Single mutations in a minibinder against a pyruvate/ketoisovalerate oxidoreductase domain

The target was a Bacillota protein containing a pyruvate/ketoisovalerate oxidoreductase catalytic domain, and the sequence used may represent just one domain of it. The binder was a helical miniprotein of 71 residues.

Target sequence: MIKKEIIFAGFGGQGILTIGKLLAYAAMDKGLNVSWLPSYGPEMRGGTANCSVIISNEEVGSPVISKADGLVVMNKPSLDKFINSIKRDGILIVDSDMIKEKINLEEIEVYKIDAETKAEGLGDKRNANMILLGFLVEKLKIITIEELIASVKSHGKKEYYNLNKEAIELGAKEAKKYNTN

Starting binder sequence: QSEEELERKRKLAQGKMIKELFKKKGLDVTFEEFKEEYLKVGGNLPEEDVRDLFNFYFLKDKKQIEREERQ

Computed backbone of the complex, before any changes:
């Protein structure tokens, strides 16, 4: 049985929903069963947003994730909201340009990535979400980076394909620094 | 009671609505029908995101449709 449950969370409309959608499409294009459920938090416009992505080789029953295999957060409120929703031995990926606080969690793999700084170095700060997505996919390996990039080509904006691909590849490269031999 | 519990209940209702709507109408659901049902279960996304959600579940790949029709 293959099943991965992933939560992406951050500010509303800041590409959190987009990266969840692209991952969901990539898994669907691979022939897996997928649930994608975007949501805004209770804070109204300009507040938090999140999405739940469930990928499985079996039918997905509930769209709600109690404990995630991966959590990606781009702001402090989202970290606080979901920090207790990570499985033992799950992965937490934090945008360190947005979240400065120390994070001490037992039995959780915590990765801090200066995603906005790295995206700005590639030419567009708005691609921080794609760097985080590439990092997540490389760590979780439910799909390949090549499959993710194909999803971006098929389902993303054509004008931004090359920059998005470059950002995803950079995120994957950063993730490989933590690979074990 | 809590805002988090209300959000969880809203998510469950949205998932159930999507499954029931698909069971009832398959891919014949229009965006307007989907949006109406989405709002009834407490959906709070802007319209462009509601459209993305609709497209994900109900918009069949045009190339796949064309292949199936030729068979």
């Amino acid at each position: 049985m293959i099943k991965k449950e992933i939560i992406f969370a951050g500010f509303g409309g800041q590409g959190i929903l987009t990266i969840g959608k692209l991952l969901a499409y990539a898994a669907m294009d691979k022939g897996l069963n997928v649930s994608w459920l975007p949501s805004y938090g209770p804070e109204m416009r300009g507040g938090t947003a999140n999405c739940s992505v469930i990928i499985s080789n079996e039918e997905v029953g509930s769209p709600v994730i109690s404990k995630a295999d991966g959590l990606v957060v781009m702001n402090k409120p989202s970290l606080d909201k979901f920090i207790n929703s990570i499985k033992r031995d799950g992965i937490l990926i934090v945008d360190s340009d947005m979240i400065k606080e120390k994070i001490n969690l037992e039995e959780i793999e915590v990765y801090k990535i200066d995603a906005e700084t790295k995206a700005e170095g590639l030419g567009d700060k708005r691609n921080a979400n794609m760097i985080l997505l590439g990092f997540l996919v490389e760590k979780l390996k439910i799909i390949t980076i090549e499959e993710l990039i194909a999803s971006v080509k098929s389902h993303g904006k054509k004008e931004y394909y090359n920059l998005n691909k470059e950002a995803i590849e950079l995120g994957a490269k950063e993730a490989k620094k933590y690979n074990t031999n | 009671q809590s805002e988090e519990e209300l959000e969880r209940k809203r998510k469950l209702a949205q998932g159930k609505m999507i499954k029931e709507l698909f069971k009832k109408k398959g891919l014949d659901v229009t965006f307007e029908e989907f949006k109406e049902e989405y709002l009834k279960v407490g959906g709070n996304l802007p319209e462009e995101d509601v459209r993305d959600l609709f497209n994900f579940y109900f918009l069949k790949d045009k190339k796949q449709i064309e292949r199936e029709e030729r068979q």

The site on the target comprised a helical face running from L17 to D29, the strand from V34 to Y40, a loop around V64, and the nearby N50 and K81. The starting binder met it with helices 1 and 3 and the loop preceding helix 3. All structures and binding outcomes here were computed, and none was measured. Each mutant was made from, and compared with, the best design so far, termed the incumbent.

Introducing L53N into binder helix 3 left the predicted affinity essentially unchanged. Leucine had rested against the target's W36 and P38. Asparagine kept the P38 contact and formed a hydrogen bond to the W36 backbone, while binder Q14 settled against target L37. The new interactions may have offset the lost hydrophobic packing, and the starting design remained the incumbent.

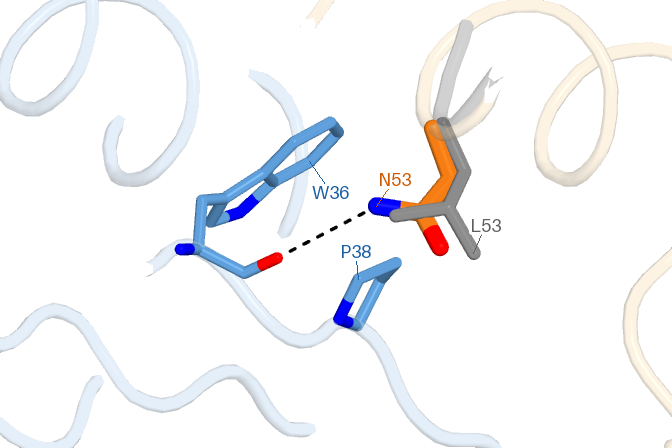
L53N beside target W36 and P38, with the old side chain in gray, the new one in orange and target residues in blue. The close-ups each come from a single predicted structure, whose polar contacts are dashed; the discussion ignores those that don't recur across predictions.

As for Q14I in helix 1, the binder was predicted to bind about as well as before. Glutamine had only grazed the target's L37 and P38, whereas isoleucine packed against L37. The pairing of two aliphatic side chains was chemically reasonable but brought no clear benefit, and it was not kept.

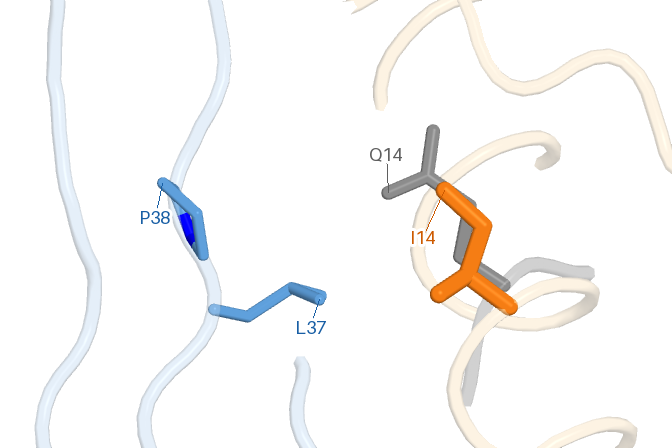
Q14I with target L37 and P38.

In the predictions, E3Y was a neutral change. Near the start of helix 1, glutamate had lain against the target's P42. Tyrosine covered both G41 and P42 and hydrogen-bonded to the backbone of Y40 and G41. Other contacts were both gained and lost, the losses including binder D49 with target L17 and binder L53 with target P38. These may have cancelled the local gain, and E3 stayed.

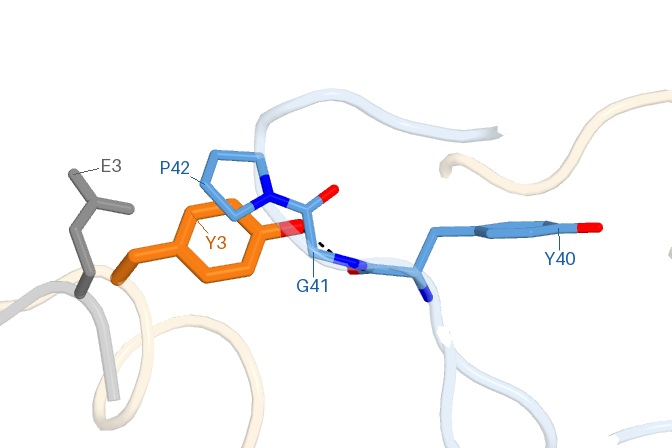
E3Y with target Y40, G41 and P42.

Introducing E3D also had little effect on the computed affinity. The shorter aspartate lost the contact with target P42 and found no stable replacement. Since neither adding nor removing contacts here mattered, position 3 appeared to contribute little, and the incumbent stood.

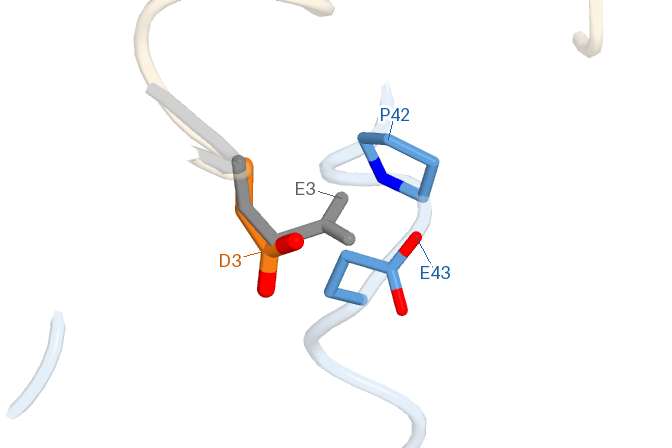
E3D with target P42 and E43.

With L45M, in the loop before helix 3, modelled binding ended up much as before. Leucine had lain across the target's P38, S39 and Y40, and methionine retained P38 and Y40. A flexible side chain of similar hydrophobicity seemed an adequate substitute, but it was not adopted.

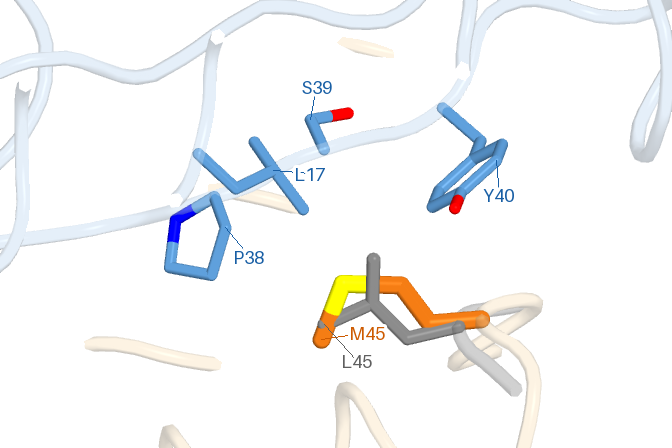
L45M with target L17, P38, S39 and Y40.

D52N, in helix 3, was a large setback for predicted binding. Aspartate had formed a salt bridge with the target's K21 and packed against K21 and W36. Asparagine held no consistent target contact, the pose shifted, and binder R8 and D49 lost their respective interactions with target V64 and Y40. Because the two side chains are close in size and shape, the negative charge probably helped fix the binder in place. D52 was retained.

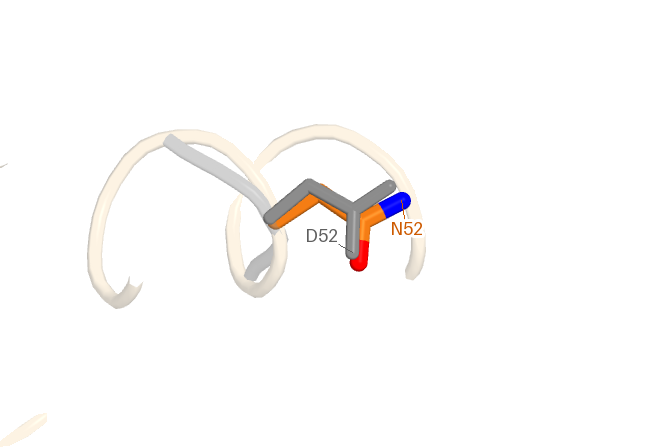
D52N, with the old binder overlaid on the new pose and no target residue near enough to draw.

Introducing P46N into the loop before helix 3 increased the predicted affinity. Proline had simply packed against the target's Y40. Asparagine preserved that packing and added hydrogen bonding to Y40 through both its backbone and its side chain. Proline has neither a backbone NH nor a polar side chain, so the new bonding plausibly explained the gain, which came although binder E7 lost its hydrogen bonds to target S39 and N50. This mutant became the incumbent.

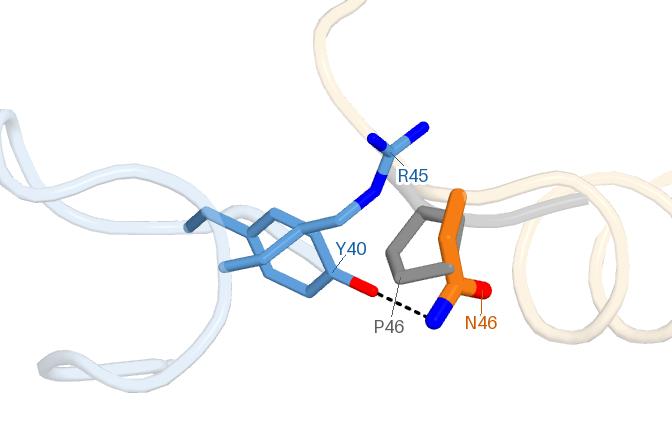
P46N with target Y40 and R45.

As for L21F in helix 1, the binder was predicted to bind better. Neither leucine nor phenylalanine made lasting contact with the target, and the changes appeared in helix 3 instead. There, binder L59 packed against the target's Y25 and M28, and the backbone of binder F56 gained a hydrogen bond to Y25. The larger ring may have altered packing within the binder and so seated helix 3 more favorably, although the contacts did not establish this. The new incumbent carried both P46N and L21F.

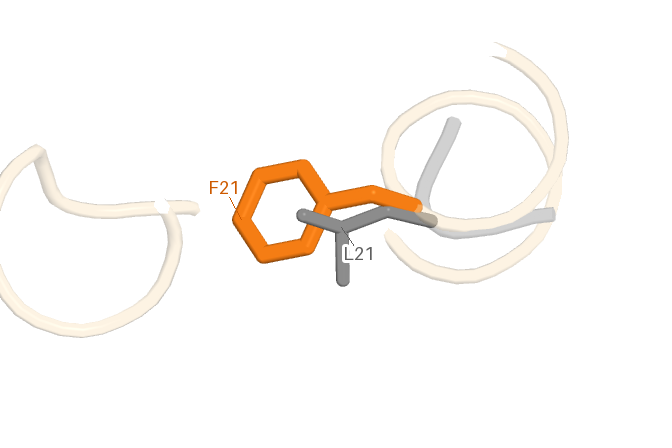
L21F, with no target residue close enough to be shown.

K63R, further along helix 3, was computed to be neutral. Lysine and arginine each lay against the target's M28 and formed a salt bridge with D29. Both offer a long aliphatic stem ending in a positive charge, which presumably made them interchangeable. Lysine was kept.

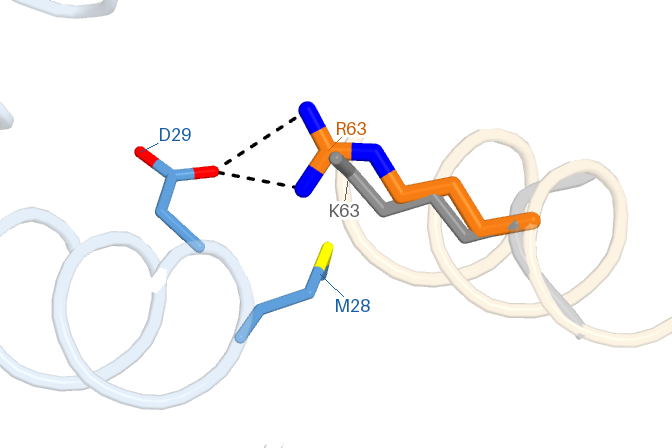
K63R with target M28 and D29.

Introducing N44M into the loop before helix 3 left the modelled affinity about the same. In the incumbent, asparagine only brushed the target's Y40 and G41. The longer methionine reached the target's own M44, but this added hydrophobic contact gave no evident advantage and was not carried forward.

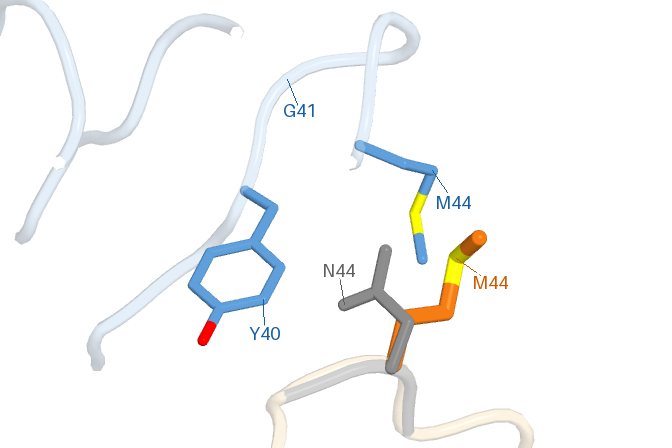
Binder N44M with target Y40, G41 and M44.

With K40A in helix 2, the binder was expected to bind about as well as the incumbent, which stayed in place. Neither side chain engaged the target consistently. Elsewhere, binder R8 lost a hydrogen bond to target S66, and binder K63 lost its salt bridge with target D29, suggesting that neither interaction was essential.

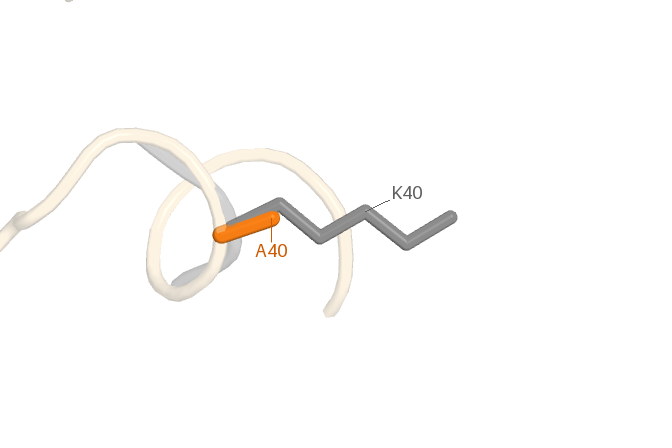
K40A, with no target residue within drawing range.

K19R, in helix 1, amounted to a neutral change in predicted binding. Lysine had made only marginal contact with the target's E59, while arginine donated a hydrogen bond to the backbone of G61. Such a bond at the rim of the site may be worth little when water can supply the same interaction. The mutation was set aside.

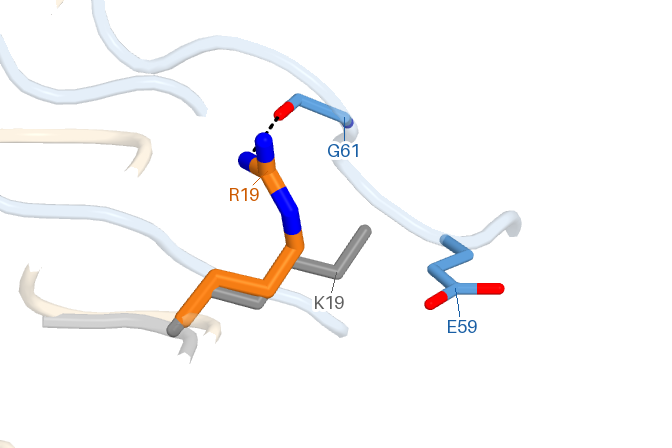
K19R with target E59 and G61.

Introducing Y57F into helix 3 made no appreciable difference to the computed affinity. Tyrosine had hydrogen-bonded to the backbone of the target's W36. Phenylalanine, lacking the hydroxyl, lost that bond and only skimmed S35 and W36. The bond therefore seemed dispensable, though the incumbent kept its tyrosine.

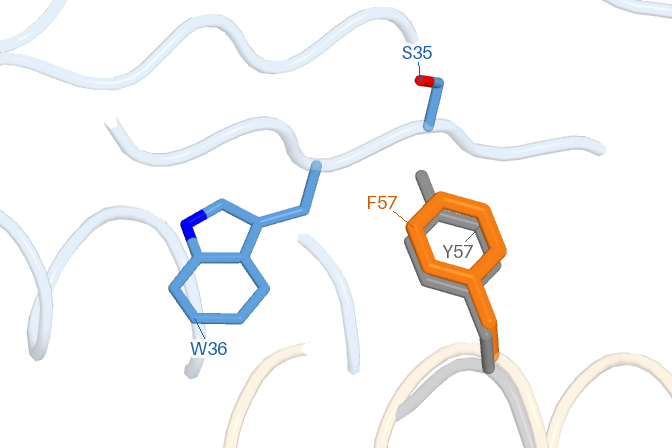
Y57F with target S35 and W36.

As for K60F in helix 3, predicted binding ended up about level with the incumbent. Lysine had packed against the target's M28 and hydrogen-bonded to the V34 backbone. Phenylalanine gave up the bond but packed against both residues, and binder R8 lost its bond to target S66. Extra hydrophobic contact may have compensated for the polar losses, and K60 remained.

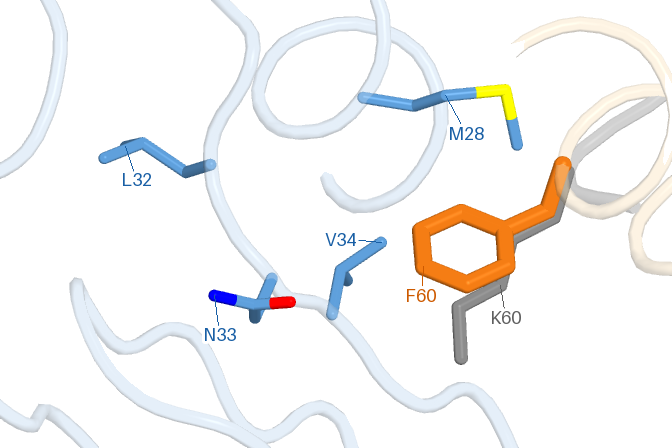
K60F with target M28, L32, N33 and V34.

K11Q, in helix 1, was neutral in the predictions and was not taken up. Glutamine maintained lysine's packing against the target's L37 but not its hydrogen bond to N50, and the bond from binder R8 to target S66 again disappeared. Neither the charge at position 11 nor these bonds appeared to be required.

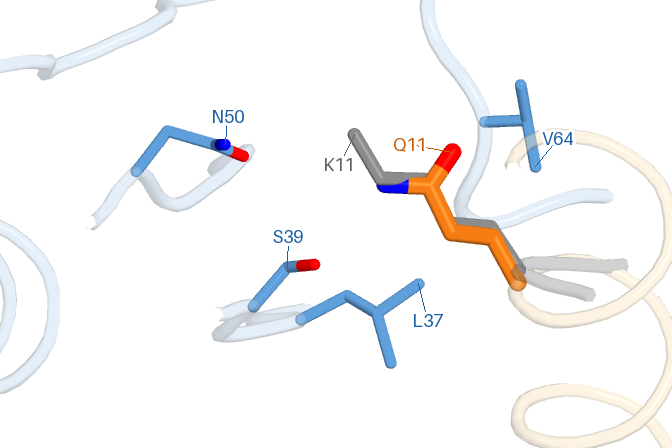
K11Q with target L37, S39, N50 and V64.

Introducing Q14I again, now alongside P46N and L21F, left the predicted affinity essentially unchanged. Isoleucine once more replaced glutamine's glancing contacts with packing against the target's L37. Binder E3 also regained target P42, and binder E7 its hydrogen bond to target S39. The added contacts produced no clear gain in either background, and glutamine stayed.

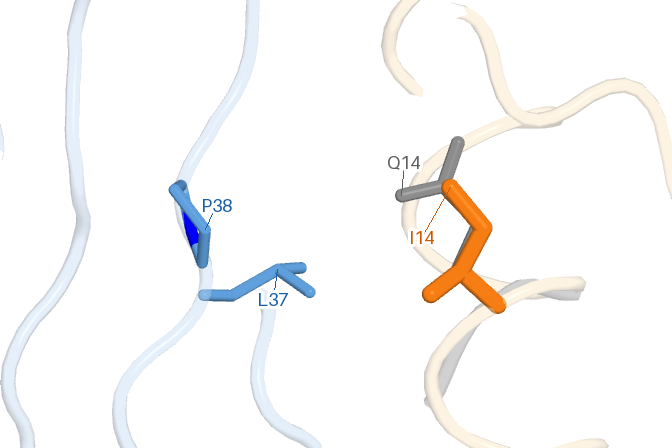
Q14I in the P46N/L21F background, with target L37 and P38.

With L59K in helix 3, the binder was predicted to bind far worse. Leucine had packed against the target's Y25 and M28, whereas lysine kept no regular target contact. The adjacent binder K60 lost its hold on target M28 and V34, and binder R8 lost its bond to target S66. New contacts from binder E3 and N44 did not compensate. Lysine apparently could not replace leucine's fit against this hydrophobic patch, and the mutant was discarded.

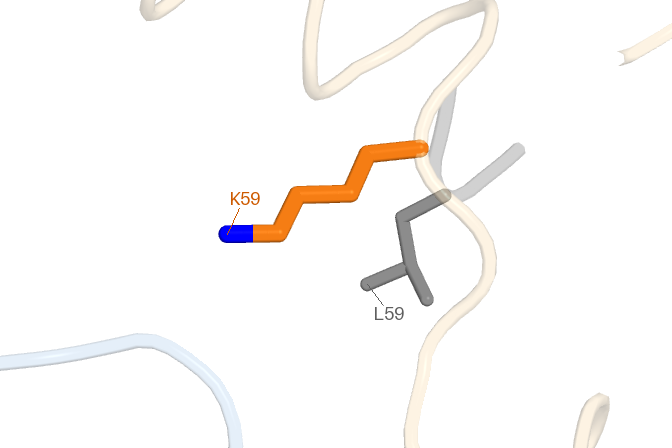
L59K, with the old binder overlaid on the new pose and no target residue near enough to draw.

L59M was a large predicted setback as well. Methionine still touched the target's M28 but no longer packed against Y25. Binder K60 again lost target M28 and V34, and binder K63 lost its packing on M28, although binder N44 gained a hydrogen bond to the target's Y40 backbone. Hydrophobicity alone was thus insufficient. Both replacements were unbranched and both lost Y25, suggesting that leucine's compact, branched shape held this part of the helix against the target. L59 was retained.

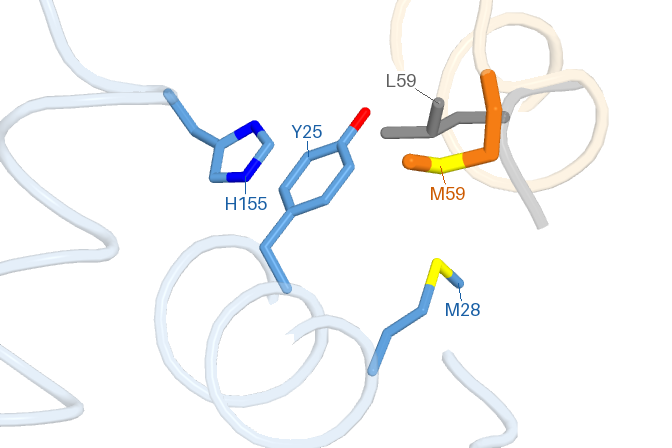
L59M with target Y25, M28 and H155.

The best design overall carried P46N and L21F. It was predicted to bind better than the starting design, and its interface was modelled with confidence.

Final binder sequence: QSEEELERKRKLAQGKMIKEFFKKKGLDVTFEEFKEEYLKVGGNLNEEDVRDLFNFYFLKDKKQIEREERQ

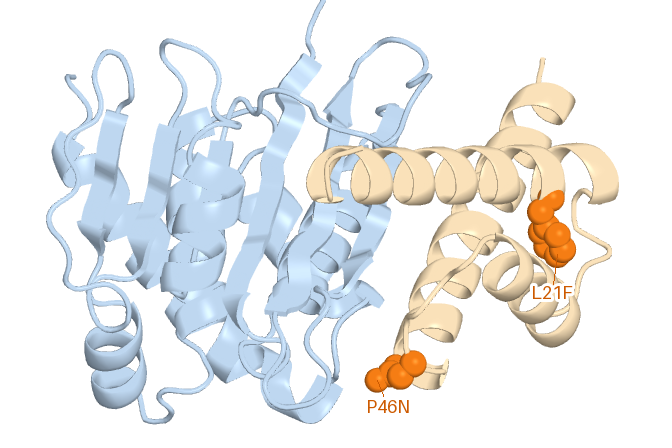
The final complex, with the target in pale blue, the binder in pale orange and the side chains that differ from the start as orange spheres.

For this target, the predictions favored an interface anchored by binder helix 3, with a negatively charged aspartate at position 52 facing target K21 and a leucine at 59 against target Y25 and M28. Between them, binder F56 covered target A24, Y25, M28, V34 and W36, although its importance was not tested by mutation. The predictions also favored asparagine at binder position 46, hydrogen-bonding to target Y40, and phenylalanine at binder position 21, which seemed to act indirectly. Binder positions 3, 11, 14, 19, 40, 44, 45, 53, 57, 60 and 63 tolerated the substitutions tried, and extra contacts there brought no clear predicted gain. The changes to avoid, according to the models, were neutralizing binder D52 and exchanging binder L59 for a long, flexible side chain, whether charged or hydrophobic.